Tuning a nanobody against a DUF3846 domain-containing protein

The target, a DUF3846 domain-containing protein, ends in a lysine, and that last residue forms part of the binding site. It shares the site with a helix glutamate and a stretch of greasy side chains. The binder was a nanobody, numbered here sequentially along its chain. Every structure and outcome below is a computational prediction, and none has been tested in the lab.

Target sequence: MAEIIKTDGTRQPVQPANGTDFKLEEMQAIVGGDIELVFLNDTEIMVVNEEGKVHGLKHNPTATRIFKENHPSLSDYIVGDVLVCKEEQIK

Starting nanobody: DVQLQASGGGSVQAGGSLRLSCVASQNIDEFDKLGWYRQVPGSQRERVALIFEDITSYAGSVEGRFTISRDNAKNSIYLQMNNLKPEDSAVYYCRADGDEDYWGQGTQVTVSS

In the starting model, the nanobody's D32 and D97 met that final lysine, K91, while its K33, R47 and R95 formed salt bridges with the target's E87. Its CDR2 loop covered the target's hydrophobic M27, I35, L37, F39 and I90. Each step mutated the best nanobody so far, called the template, and was compared with it.

Step 1. The prediction for L50K was that binding went sharply down. L50, in CDR2, had rested against the target's F39, and the lysine variant could not be placed reliably on the target. Leucine suits an aromatic neighbor, whereas lysine probably brought a charge into a spot where it was costly to bury. The template kept L50.

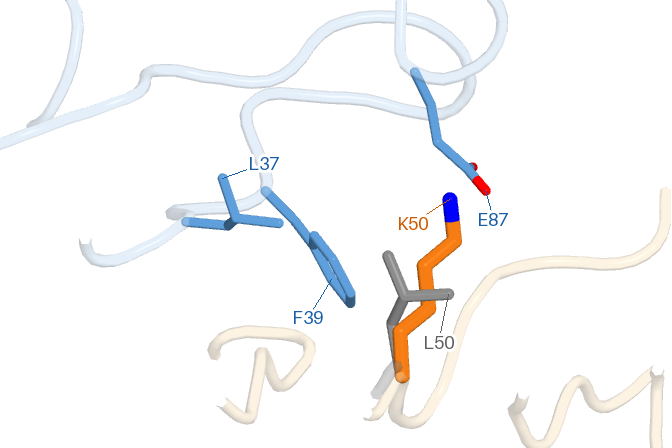
L50K overlaid on the template's pose near the target's L37, F39 and E87, with the old side chain in gray, the new one in orange and target residues in blue. Throughout, dashed lines are the polar contacts of just the one model drawn; the text counts only contacts that most of the models share.

Step 2. The predicted effect of S57N was much weaker binding. This CDR2 serine had hydrogen bonded to the backbone of the target's L37 and nestled against L37 and F39. With asparagine, no dependable binding mode emerged. Asparagine can also form hydrogen bonds, so its extra size is a plausible culprit. Serine stayed.

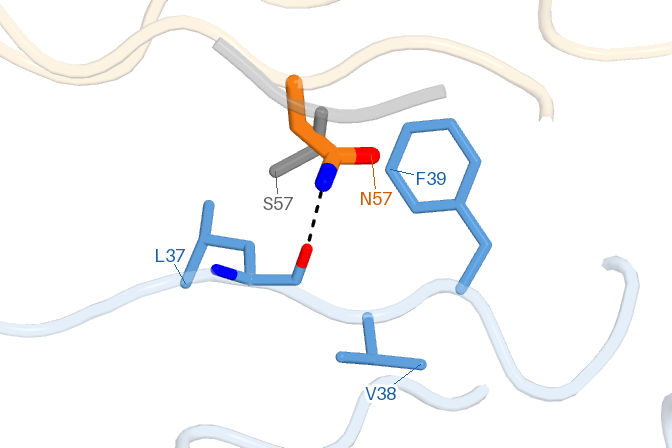
S57N beside the target's L37, V38 and F39.

Step 3. Once R95Y and D97W were in the sequence, predicted affinity was far lower. These CDR3 residues had each made a salt bridge, R95 with the target's E87 and D97 with its K91. Trading both charges for bulky rings left the model unsure where the nanobody sat. Lost charge pairing or crowding at either position could have been responsible, and both mutations were dropped.

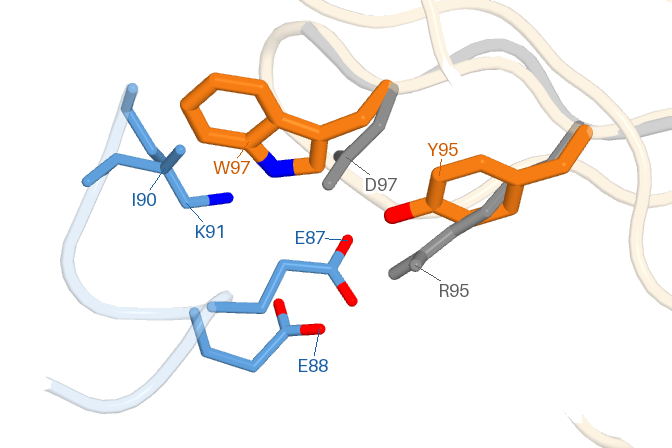
R95Y and D97W overlaid on the template's pose near the target's E87, E88, I90 and K91.

Step 4. Incorporating K33R and S57W was predicted to reduce affinity greatly. K33, in CDR1, had engaged both the side chain and the backbone of the target's E87, and S57 had lain against its L37 and F39. The variant had no trustworthy placement. Arginine preserved the charge, while tryptophan was far larger than the asparagine already tried at 57, so crowding there may have been enough. The template was unchanged.

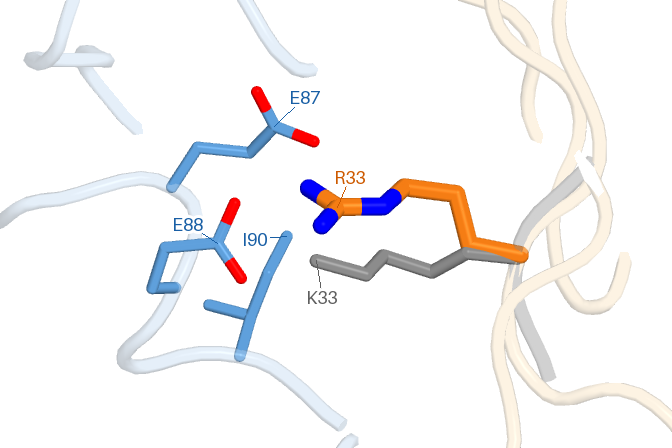
K33R overlaid on the template's pose, with the target's E87, E88 and I90.

Step 5. For K33Y with Y58F, the computed call was a steep drop in binding. Tyrosine at 33 could not reproduce the lysine's salt bridge to the target's E87, while Y58, in CDR2, had only grazed its F39 and lost just a hydroxyl. The model found no convincing complex. The missing charge looks the likelier cause, though the pair was not separated. Neither mutation was kept.

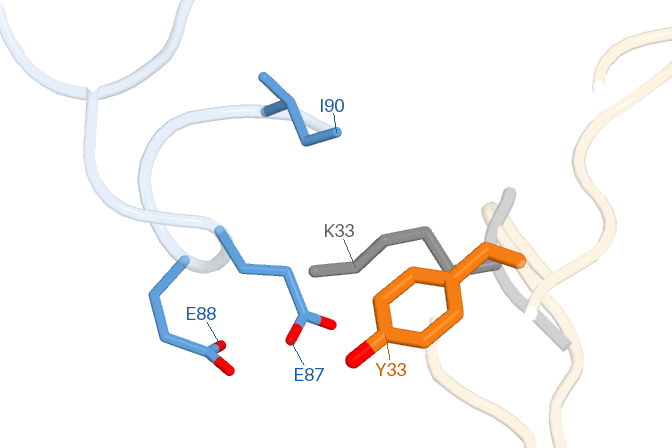
K33Y overlaid on the template's pose next to the target's E87, E88 and I90.

Step 6. The modelled result of Y58L and G98P was far weaker binding. Both original residues were peripheral, with Y58 brushing the target's F39 and G98, in CDR3, brushing its K91. Such light contacts do not explain why the variant lacked a reliable pose. Proline restricts the backbone and removes its amide hydrogen, so it may have disturbed CDR3. The template stood.

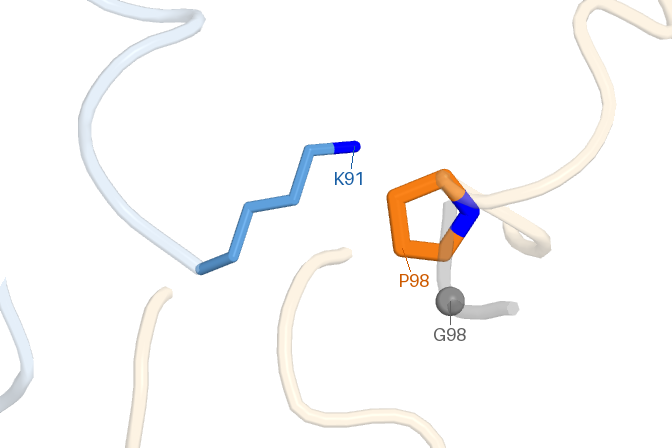
G98P overlaid on the template's pose near the target's K91.

Step 7. With I55P and S57D in place, affinity was expected to be much lower. In CDR2, I55 had leaned on the target's I35, and S57 on its L37 and F39. The new arrangement could not be modelled with confidence. Proline may have bent the loop, and aspartate would have pressed a larger, charged group against a greasy strand. Both were discarded.

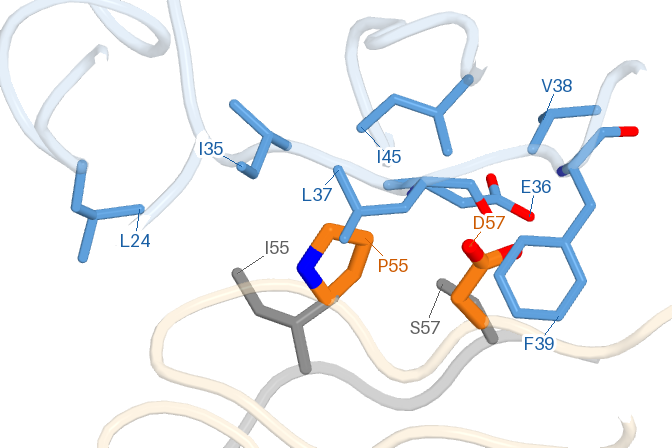
I55P and S57D overlaid on the template's pose along the target's I35, E36, L37, V38 and F39.

Step 8. Introducing S57Y was predicted to cut affinity severely. A ring might seem a natural partner for the target's L37 and F39, which the serine had touched, yet the variant had no credible docking position. Since amide, acidic and aromatic replacements had all fared alike, the simplest inference was that position 57 had little room. The template again kept serine.

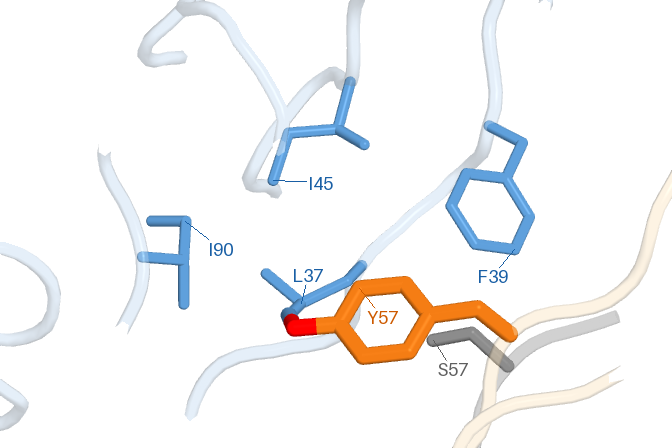
S57Y among the target's L37, F39, I45 and I90.

Step 9. Here the predicted call for G98T was that binding went up. Glycine had made only glancing contact with the target's K91, whereas threonine hydrogen bonded to it through its own backbone. Threonine is less flexible than glycine without being as restrictive as proline, so it may have steadied CDR3 in a useful shape. This variant became the template.

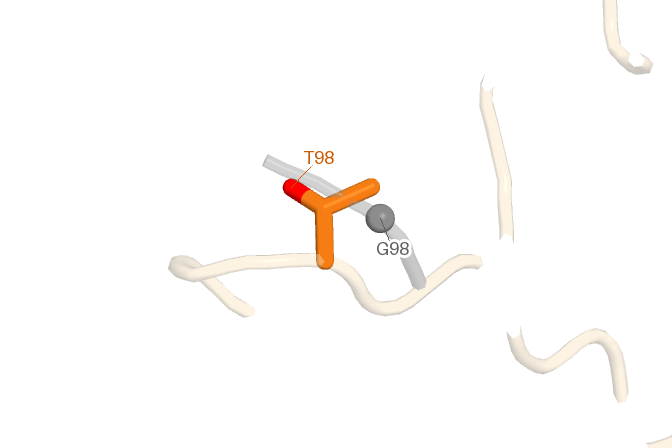
G98T, with no target residue close enough to be drawn.

Step 10. The expected effect of I55W was that binding got much weaker. Isoleucine had made a compact hydrophobic contact with the target's I35, and with tryptophan the model could not settle on a complex. Both side chains are hydrophobic, which suggests that shape mattered and the broad ring did not fit. I55 was retained.

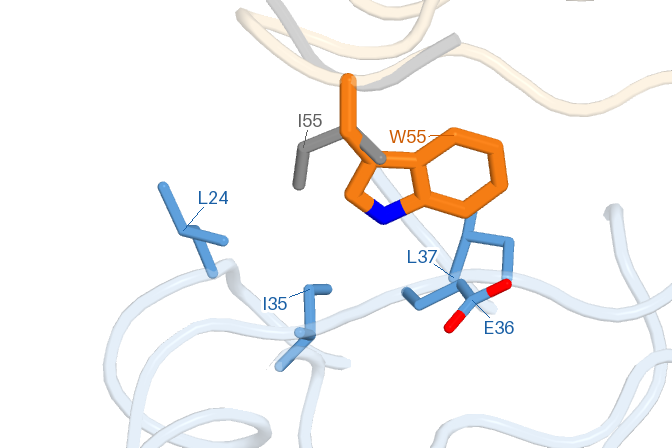
I55W overlaid on the template's pose near the target's L24, I35, E36 and L37.

Step 11. Once F52Y and T56K were in CDR2, predicted affinity was higher. Tyrosine kept the phenylalanine's packing against the target's M27, L37, I90 and K91, and added hydrogen bonds to the backbones of L24 and K91. The nanobody's K33 also gained packing against the target's E87. Position 56 had no persistent contact before or after. The new hydroxyl is an attractive explanation, but neither mutation was tested alone. Both entered the template.

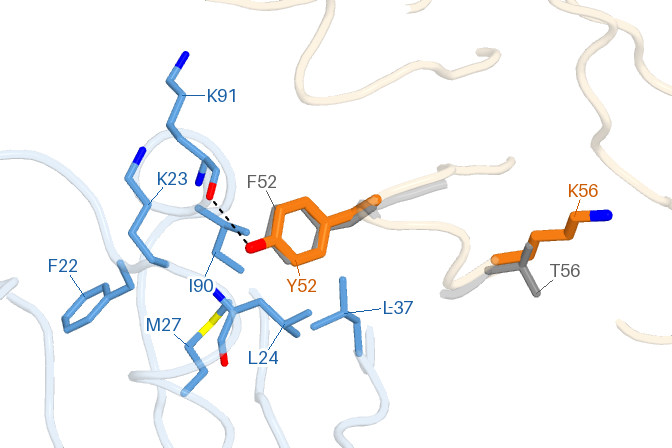
F52Y and T56K, with target residues including L24, M27, L37, I90 and K91.

Step 12. Incorporating K33R and A59L was predicted to lower affinity by a wide margin. In this template, K33 formed a salt bridge with the target's E87 and hydrogen bonded to the backbones of E87 and I90, while A59, in CDR2, just skimmed its F39. The variant's placement was unreliable. Arginine's broader tip may not fit where lysine's does, although the larger leucine could also have been at fault. Neither was carried forward.

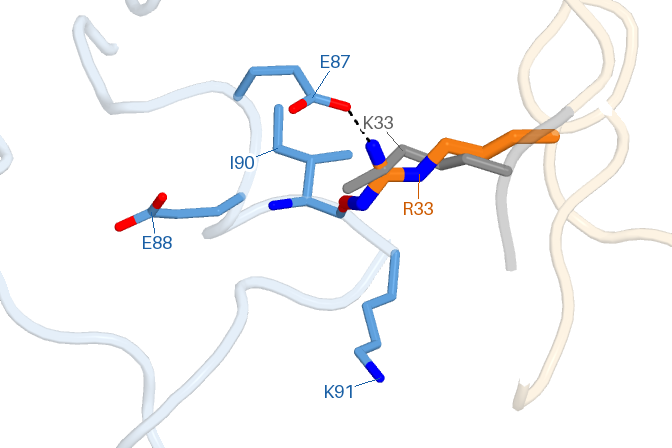
K33R beside the target's E87, E88, I90 and K91.

Step 13. The computed call for S57A with D97N was that binding rose. By now S57 packed only against the target's F39, and alanine reached both L37 and F39, consistent with a tight, greasy spot. D97 had paired with the target's K91 but sat close to its negatively charged E87. Asparagine offered K91 a hydrogen bond instead, presumably easing that repulsion. The nanobody's I55 also gained contact with the target's L37, and its R47 now bonded to the target's D42 through its own backbone. Either mutation or both may have helped, and the pair joined the template.

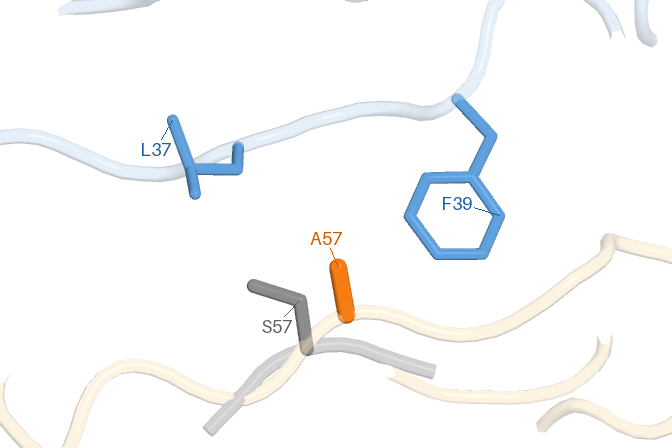
S57A against the target's L37 and F39.

Step 14. The predicted consequence of I55W and D99V was a large loss of binding. I55 had been touching both I35 and L37 on the target, while D99, in CDR3, had hardly reached its K91. No well-supported pose was found. Tryptophan had done the same on its own in step 10, so this said little about valine. The template did not change.

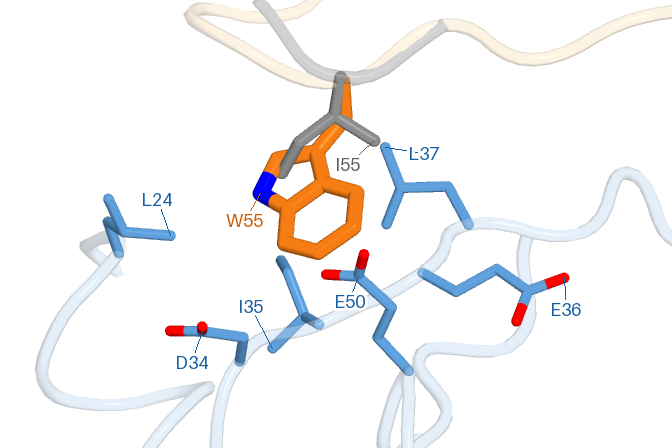
I55W overlaid on the template's pose, with target residues including L24, I35, E36 and L37.

Step 15. After D32E and Y58M went in, predicted affinity was lower. In CDR1, glutamate lay against the target's K91 as aspartate had. Methionine, like the tyrosine before it, skimmed the target's F39, and it also brushed H71. These nearly identical contacts do not account for the decline, and both mutations were left behind.

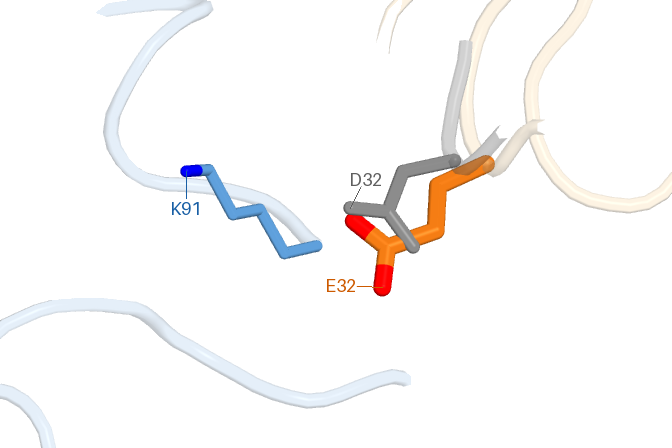
D32E next to the target's K91.

Step 16. Incorporating Y52W was predicted to reduce affinity. Tryptophan kept the hydrogen bond to the target's K91 backbone and gained packing on L24 and I35, but lost the bond to the L24 backbone and the packing on L37. Elsewhere on the nanobody, D99 gained a salt bridge to K91, while R47 lost its backbone bond to the target's D42 and E53 lost contact with L24. The larger ring seems to have shifted the fit, and the template kept tyrosine.

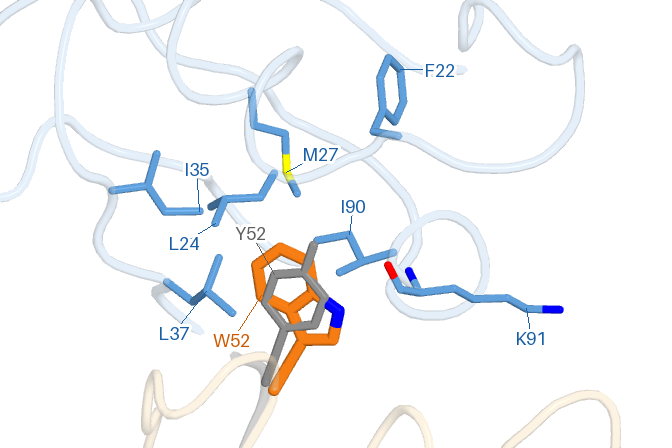
Y52W among the target's F22, L24, M27, I35, L37, I90 and K91.

The best design was therefore the one from step 13, carrying F52Y, T56K, S57A, D97N and G98T. It was predicted to bind far better than the starting nanobody, although confidence in its modelled interface was only moderate.

Final nanobody: DVQLQASGGGSVQAGGSLRLSCVASQNIDEFDKLGWYRQVPGSQRERVALIYEDIKAYAGSVEGRFTISRDNAKNSIYLQMNNLKPEDSAVYYCRANTDEDYWGQGTQVTVSS

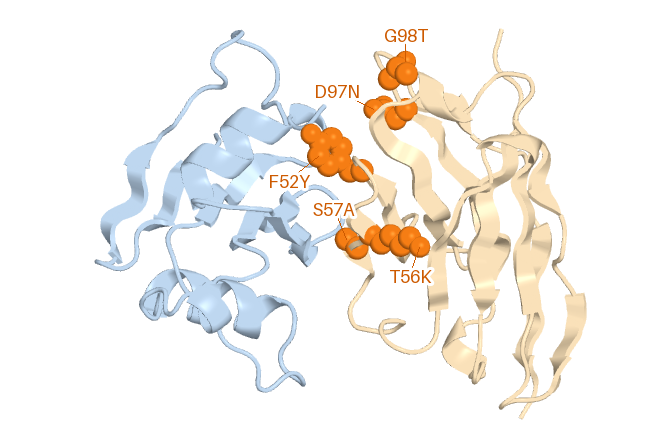
The final complex, with the target in pale blue, the nanobody in pale orange and the side chains that differ from the start as orange spheres.

For this target, the predictions favor a closely fitted CDR2 over the hydrophobic patch. That means leucine at nanobody position 50 against the target's F39, isoleucine at 55 against I35 and L37, and something as small as alanine at 57 against L37 and F39. At 52 they favor tyrosine, which can fill the space among the target's M27, L37, I90 and K91 while bonding to exposed backbone.

Around the target's E87, the favored design retains the positive K33, R47 and R95, though R47 was never varied and the other two changed only alongside other mutations. Its N97 and the backbone of its T98 offer neutral hydrogen bonds to the target's K91, with D32 resting alongside. The predictions argue against lysine at 50, tryptophan at 52 or 55, and anything larger than serine at 57. On evidence from paired mutations only, they also discourage replacing K33 or Y58 and putting proline at 55 or 98.